User: A phenylalanine on a strand of my target lies in the middle of a nanobody's binding site. The target is a putative Hsp90 co-chaperone (Tebp) from Strongyloidea, identified by orthology and possibly just one domain.

Target: MAVRQPPVTWAQRESFLYVTIEIDDVTVEDLTADSSKLHFKGTSHTEVYEATLEFFDEIVGSEMKRTPTNTRVIELNIPKKDAKWWPRLLKEKGKGFRLPSMGRLRKIGA

Starting nanobody: QVQLVESGGGLVQAGGSLRLSCVVSGSIPRNYVMGWYRQAPGKQRELVAAINDLDLTVYVDSVKGRFTISKDNAKKTVYLQMNSLKPEDTADYFCNLEYAFRPEDEVWGQGTQVTVSS

Structure prediction before any mutation:
Amino acid sequence: MAVRQPPVTWAQRESFLYVTIEIDDVTVEDLTADSSKLHFKGTSHTEVYEATLEFFDEIVGSEMKRTPTNTRVIELNIPKKDAKWWPRLLKEKGKGFRLPSMGRLRKIGA
Amino acid sequence: QVQLVESGGGLVQAGGSLRLSCVVSGSIPRNYVMGWYRQAPGKQRELVAAINDLDLTVYVDSVKGRFTISKDNAKKTVYLQMNSLKPEDTADYFCNLEYAFRPEDEVWGQGTQVTVSS
Repeated sequence: MAVRQPPVTWAQRESFLYVTIEIDDVTVEDLTADSSKLHFKGTSHTEVYEATLEFFDEIVGSEMKRTPTNTRVIELNIPKKDAKWWPRLLKEKGKGFRLPSMGRLRKIGA
Repeated sequence: QVQLVESGGGLVQAGGSLRLSCVVSGSIPRNYVMGWYRQAPGKQRELVAAINDLDLTVYVDSVKGRFTISKDNAKKTVYLQMNSLKPEDTADYFCNLEYAFRPEDEVWGQGTQVTVSS
């Protein structure tokens, strides 16, 4: 029973993160956030997926919301603790694990 | 095309209150962020508060506890309630609309001046 890392995409605004866990038809077993991390565990088509995302900076995890549309993936809206543009999603620089980025633009020169 | 019209600025004494309004004309897509920015003379425009389509809010530290952003979907209006105003809150206040996934499609209002006298 191998545990897989889910595909994750993201975008940002100065004030919010938008994180998508790209797993179709998932049964969510854990989806929790604190001031710096998001933990996800779920099952899709007999495959177990688990990830812990340690963010670049603080978030307001208690205010995280899942988009209420009938999407087949998990779309998360997460307020940043301090509104600023992040150079990357995760605290650790580089790709310690595979996170496809949707390349959502930060404001340059604003 | 979407347009933003701000109102509610003016002159107020320190400790006073103002309520800014931003009326949106046109169609508002999903996954939006609306915000209030301000710009004092000789300074860069800075975020004050933001609200998204799920009613999540963010505030800059200098206004937390004093300012409240809210919206009325039926009136297509975003508000900034500004209490306990200080002279350093003096600025032009601008309403902004952005989309989470299309940042180049942002819209700005014309601005409304807030002056806080000591």

What surrounds that phenylalanine?

Advisor: It is the target's Phe16, with Arg13, Tyr18 and Asn77 on strands nearby. The binder covers it with Val33 of CDR1 and Asn52, Leu56 and Val58 of CDR2, while CDR3 reaches Tyr18. Numbering is sequential along each chain, not an antibody scheme. Every structure and outcome here is a computed view of the interface, and none is a laboratory measurement.

User: What does F101G do in the binder's CDR3?

Advisor: It is predicted to bind far more weakly. Phe101 rests against the target's Ala11 and Tyr18, and with glycine the binder has no reliable placement. Removing the ring probably both uncovers that patch and loosens the loop.

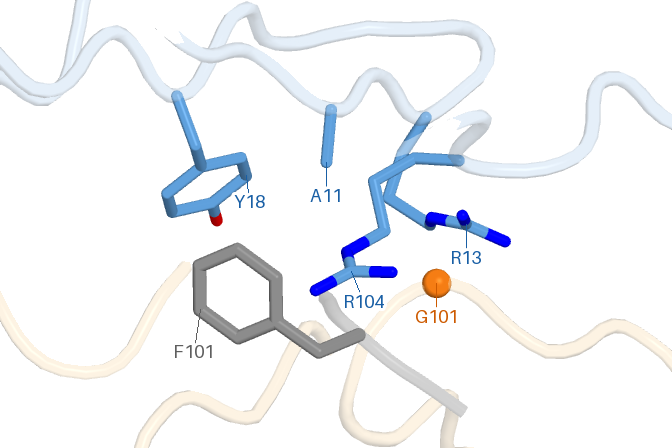
F101G near the target's Ala11, Arg13 and Tyr18, with the old side chain gray, the new residue orange and target residues blue. Dashes in these pictures mark polar contacts in a single prediction; the text goes by what most predictions agree on, which may be fewer bonds.

User: And N96W, at the base of CDR3?

Advisor: Predicted affinity is much lower. Asn96 only grazes the target's Lys107, yet the tryptophan variant cannot be docked with confidence. So little contact explains little, though the bulky ring may disturb the loop's base.

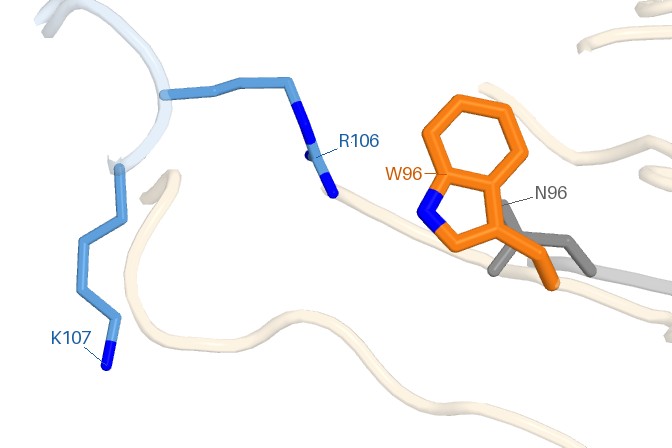
N96W beside the target's Arg106 and Lys107.

User: How about E106L, at the other end of that loop?

Advisor: The modelled interface improves, making this the best design so far. The binder's Glu106 forms a salt bridge with the target's Lys107, whereas leucine just brushes the target's Arg106. The contacts don't explain the gain, but an exposed salt bridge can be worth little because water competes for both charges.

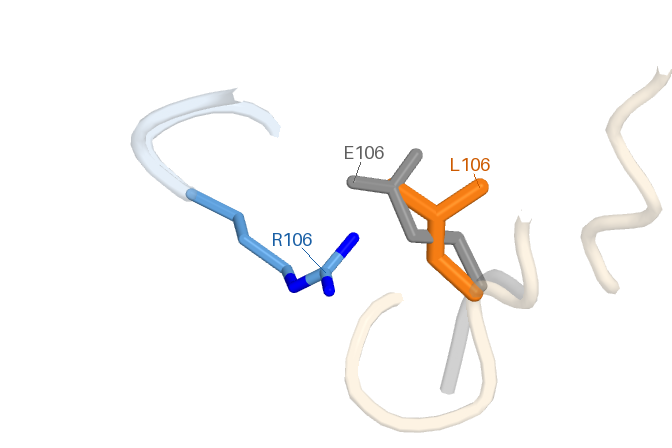
E106L beside the target's Arg106.

User: With Leu106 kept, what about L56N in CDR2?

Advisor: That is expected to reduce affinity sharply. Leu56 nestles among the target's Phe16, Glu63, Lys65, Asn77 and Pro79, and asparagine leaves no convincing binding arrangement. An amide of similar size is presumably a poor partner for the rings and side-chain carbons there.

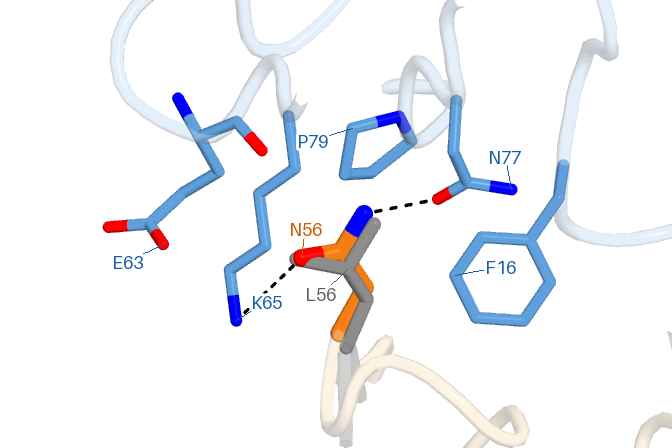
L56N among the target's Phe16, Glu63, Lys65, Asn77 and Pro79.

User: What happens with A100D in CDR3?

Advisor: The modelled interface deteriorates badly. Ala100 lies against the target's Tyr18, and with aspartate the binder's position becomes uncertain. Shielding a carboxylate from water beside an aromatic ring is likely costly, even with the target's Arg13 nearby.

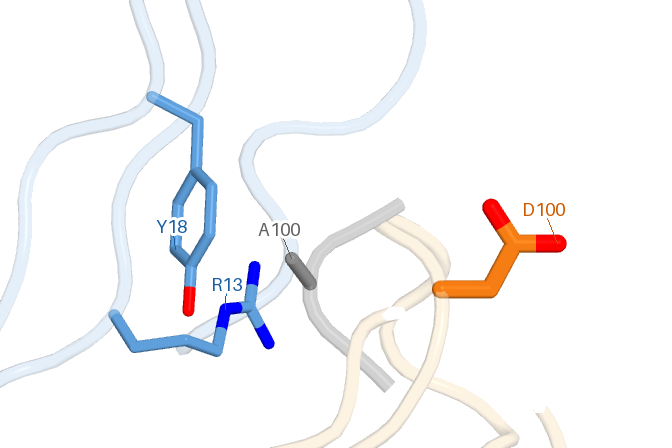
A100D near the target's Arg13 and Tyr18.

User: And V33I in CDR1?

Advisor: This variant is predicted to bind more tightly. In the Leu106 background, Val33 meets the target's Arg13 and Phe16. Isoleucine keeps both and also reaches Tyr18, although the binder's Glu98 loses touch with Arg13. The extra carbon seems to fill space beside the rings while preserving valine's branched shape. The best design so far now carries V33I/E106L.

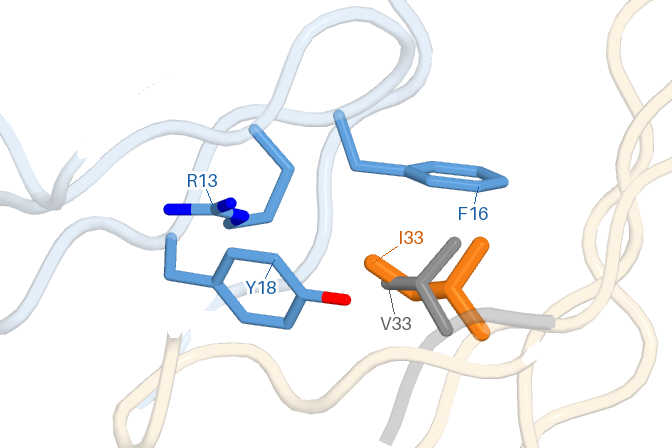
V33I with the target's Arg13, Phe16 and Tyr18.

User: On that background, what does N52L do in CDR2?

Advisor: Predicted affinity falls steeply. Asn52 lies against the target's Phe16 and hydrogen-bonds to its Asn77, while the leucine variant has no well-defined binding mode. Leucine is about the same size but cannot make that bond, which may leave the target's amide unsatisfied.

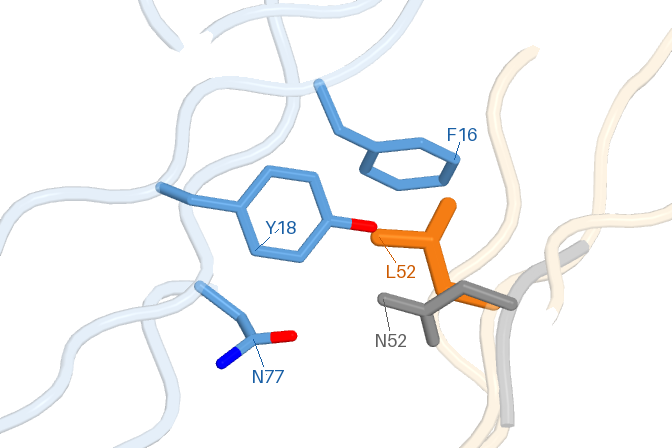
N52L near the target's Phe16, Tyr18 and Asn77.

User: What about a ring there, N52F?

Advisor: It too is predicted to bind much more weakly, with no dependable placement. Phenylalanine could in principle stack with the target's Phe16, but it gives up the bond to Asn77 and adds bulk. Both substitutions suggest that this position needs a small polar group.

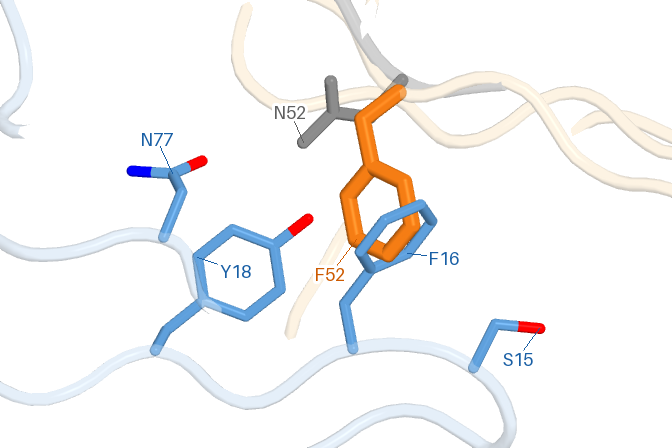
N52F near the target's Ser15, Phe16, Tyr18 and Asn77.

User: How does L56Y fare?

Advisor: The modelled interface deteriorates greatly. Of leucine's partners, tyrosine keeps only Phe16, and the binder shifts. Its Asn31 and Tyr99 gain hydrogen bonds to the target's Thr67 and Glu75, but Asn52 loses its bond to Asn77, Leu54 loses its backbone bond to Lys65, and Ile33 leaves Phe16. The ring appears too large for leucine's niche.

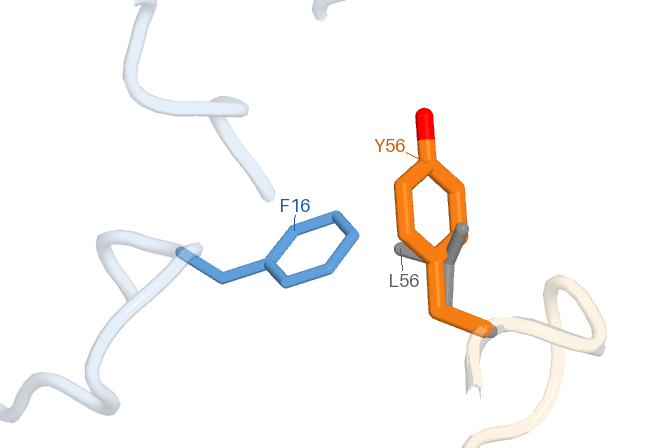
L56Y beside the target's Phe16.

User: And L56F, without the hydroxyl?

Advisor: Again, predicted affinity is far lower. The binder moves, and the ring settles against the target's Val60, Glu63 and Pro79. New contacts form with the target's Arg13 and Glu14, but the binder's Asn52 parts from both Phe16 and Asn77. Taken with asparagine and tyrosine, this suggests that position 56 needs leucine's shape as well as its nonpolar character.

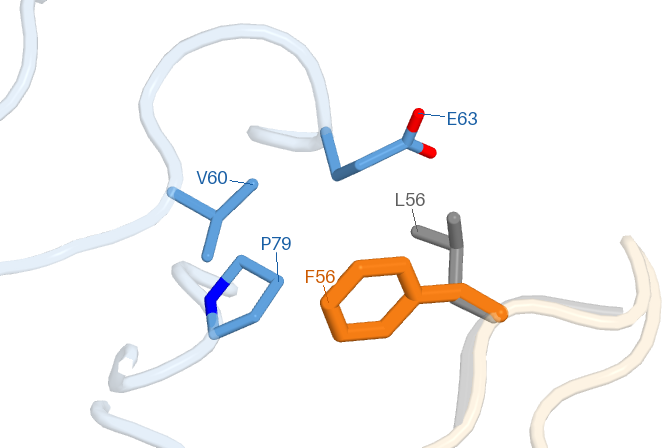
L56F with the target's Val60, Glu63 and Pro79.

User: What does V58E do, further along CDR2?

Advisor: It is expected to reduce affinity severely. Val58 covers the target's Ser15, Phe16 and Pro79, and glutamate yields no trustworthy complex. A longer, charged side chain probably suits this largely nonpolar spot poorly.

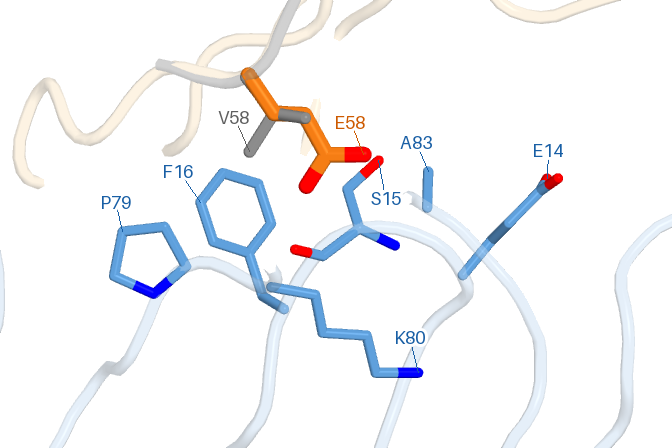
V58E near the target's Glu14, Ser15, Phe16 and Pro79.

User: What about A100D now that Ile33 is present?

Advisor: It is still predicted to bind far more weakly. Alanine's contact with the target's Tyr18 again gives way to an uncertain placement, so the result holds in both backgrounds.

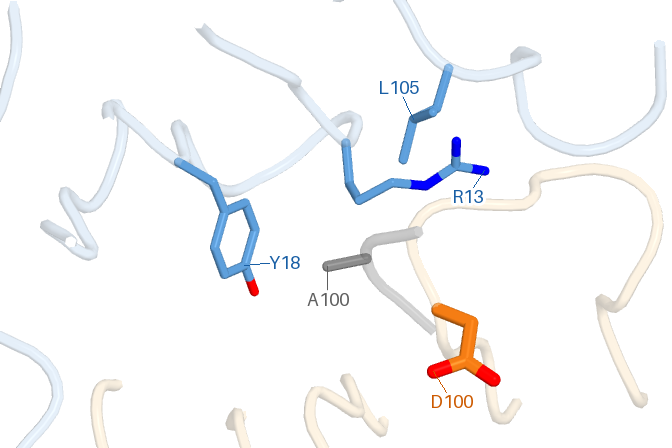
A100D near the target's Arg13, Tyr18 and Leu105.

User: And A100G?

Advisor: Predicted affinity drops by a wide margin, and the binder finds no stable position in the model. Glycine removes the methyl group touching the target's Tyr18 and frees the backbone. Since it brings no charge, nonpolar contact or loop stiffness probably matters here too.

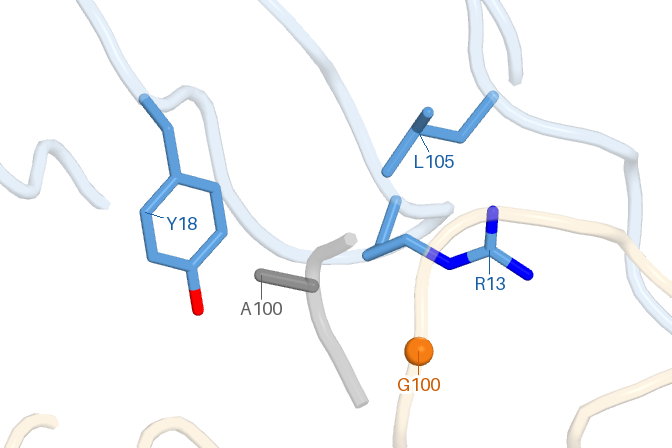
A100G near the target's Arg13, Tyr18 and Leu105.

User: How about A50L, at the start of CDR2?

Advisor: The modelled interface deteriorates markedly. Ala50 only skims the target's Ser15 and Phe16. Leucine presses on Phe16, but the binder shifts and its Val58 leaves Pro79. The binder's Arg30 gains a salt bridge with the target's Glu75, and its Asp61 moves away from the like-charged Asp82, yet these don't compensate. The larger side chain may wedge the surfaces apart.

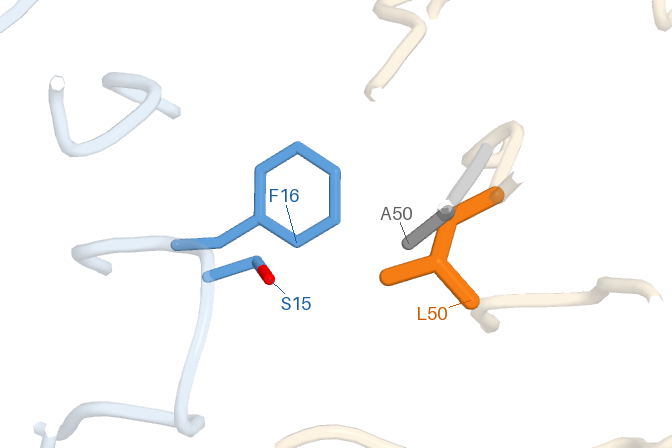
A50L beside the target's Ser15 and Phe16.

User: What does P103T do in CDR3?

Advisor: Predicted affinity is about unchanged, so proline stays. Pro103 leans on the target's Leu105, whereas threonine lightly touches Arg13 and Met102. The binder's Glu98 and Tyr99 also engage Arg13, and the Arg30 salt bridge appears. These exchanges seem to balance out.

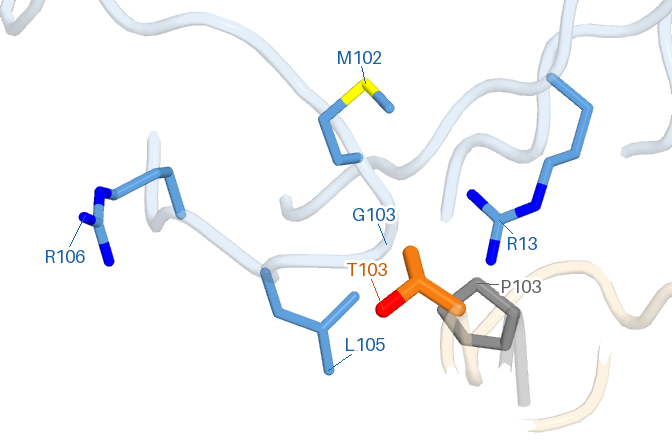
P103T near the target's Arg13, Met102 and Leu105.

User: And Y99W in the same loop?

Advisor: The modelled interface is much the same, and tyrosine stays. Either ring makes only glancing contact with the target's Arg13. The Arg30 salt bridge and a contact between the binder's Leu54 and the target's Pro68 bring no clear benefit.

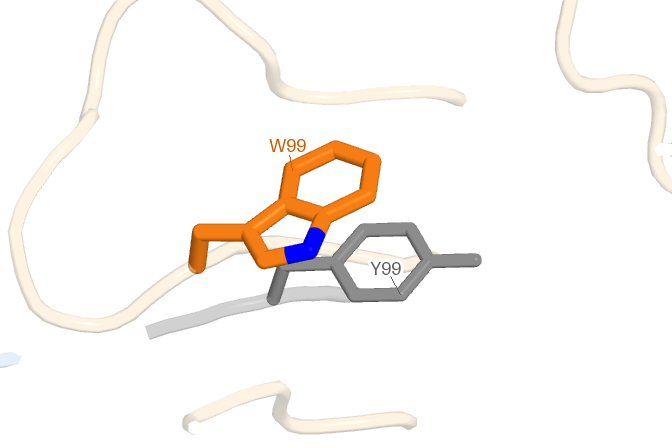
Y99W, with no target residue close enough to be drawn.

User: What about Y99L?

Advisor: That variant is predicted to bind more weakly. Leu99 makes a backbone hydrogen bond to the target's Arg13, and Glu98 regains contact with it, so the contacts don't account for the decline. An aromatic ring at 99, whether tyrosine or tryptophan, may support the loop's shape.

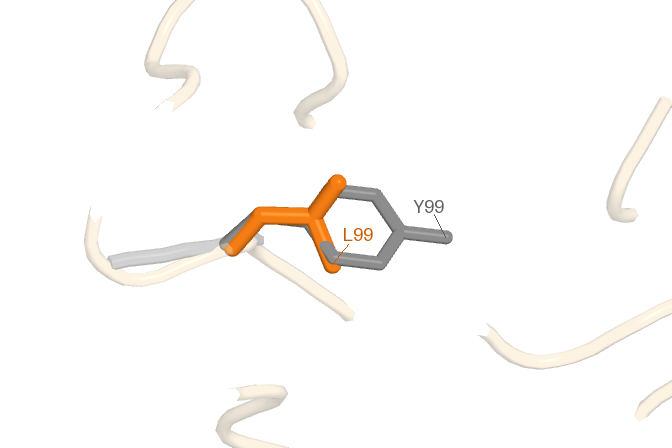
Y99L, with no target residue close enough to be drawn.

User: How does T57A fare in CDR2?

Advisor: No real change in affinity is expected, and it is not carried forward. Thr57 is at the fringe of the target's Phe16 and Pro79. Alanine keeps only the faint Phe16 contact, while Glu98 returns to Arg13. Unlike its neighbors, this side chain seems to contribute little.

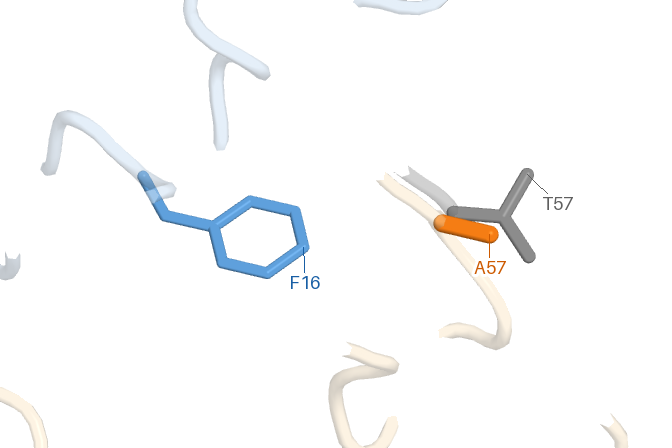
T57A beside the target's Phe16.

User: And A100P?

Advisor: It is expected to enhance affinity, and it is kept. Proline retains alanine's contact with the target's Tyr18 and adds Arg13. Elsewhere, the binder's Glu98 meets Arg13, Pro103 meets Met102, and Arg30 pairs with Glu75, although that salt bridge also occurs in variants that don't improve. A compact, nonpolar ring that stiffens the loop would fit the opposite results with aspartate and glycine.

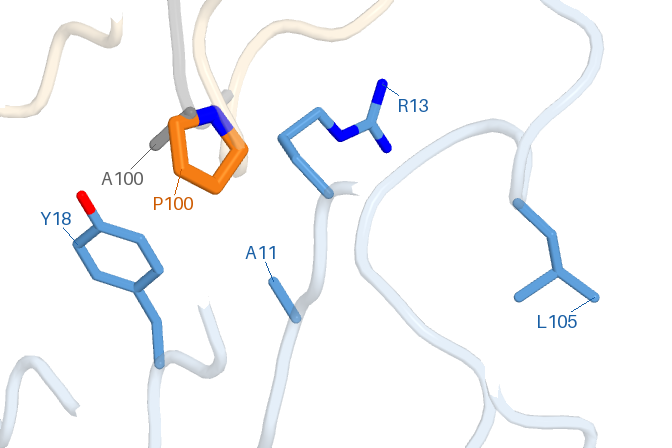
A100P with the target's Ala11, Arg13, Tyr18 and Leu105.

User: Which design is best overall?

Advisor: The one carrying V33I/A100P/E106L. It is predicted to bind far more tightly than the starting nanobody, with a confidently modelled interface in which its Leu106 now rests against the target's Ile108.

Final nanobody: QVQLVESGGGLVQAGGSLRLSCVVSGSIPRNYIMGWYRQAPGKQRELVAAINDLDLTVYVDSVKGRFTISKDNAKKTVYLQMNSLKPEDTADYFCNLEYPFRPEDLVWGQGTQVTVSS

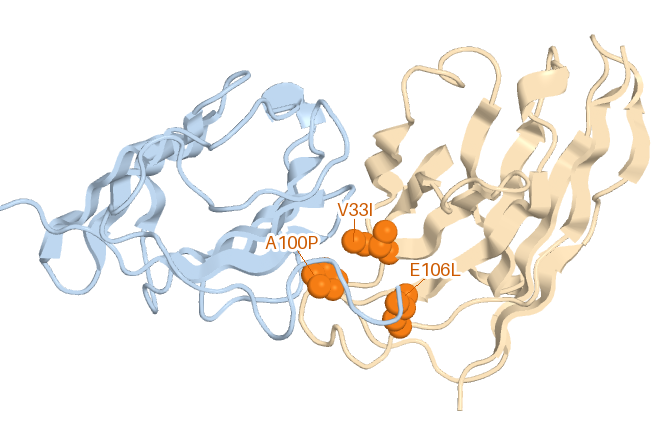
The whole final complex, with the target pale blue, the binder pale orange and the side chains that differ from the start as orange spheres.

User: So what does this target want from a binder?

Advisor: The predictions favor closely fitted, mostly nonpolar cover for the target's Phe16 and Tyr18. Around Phe16, that means a small residue at binder position 50, leucine at 56 and valine at 58, with Asn52 supplying a hydrogen bond to the target's Asn77. Around Tyr18, they favor isoleucine at 33, proline at 100 and phenylalanine at 101. At the margins, they prefer an aromatic residue at 99 and leucine over glutamate at 106, while 57 and 103 tolerate the substitutions tried.

They argue against acidic residues at 58 and 100, glycine at 100 and 101, nonpolar replacements at 52, an amide or aromatic ring at 56, and added bulk at 50 and 96. In these models, a new hydrogen bond or salt bridge does not make up for disturbing the fit around Phe16.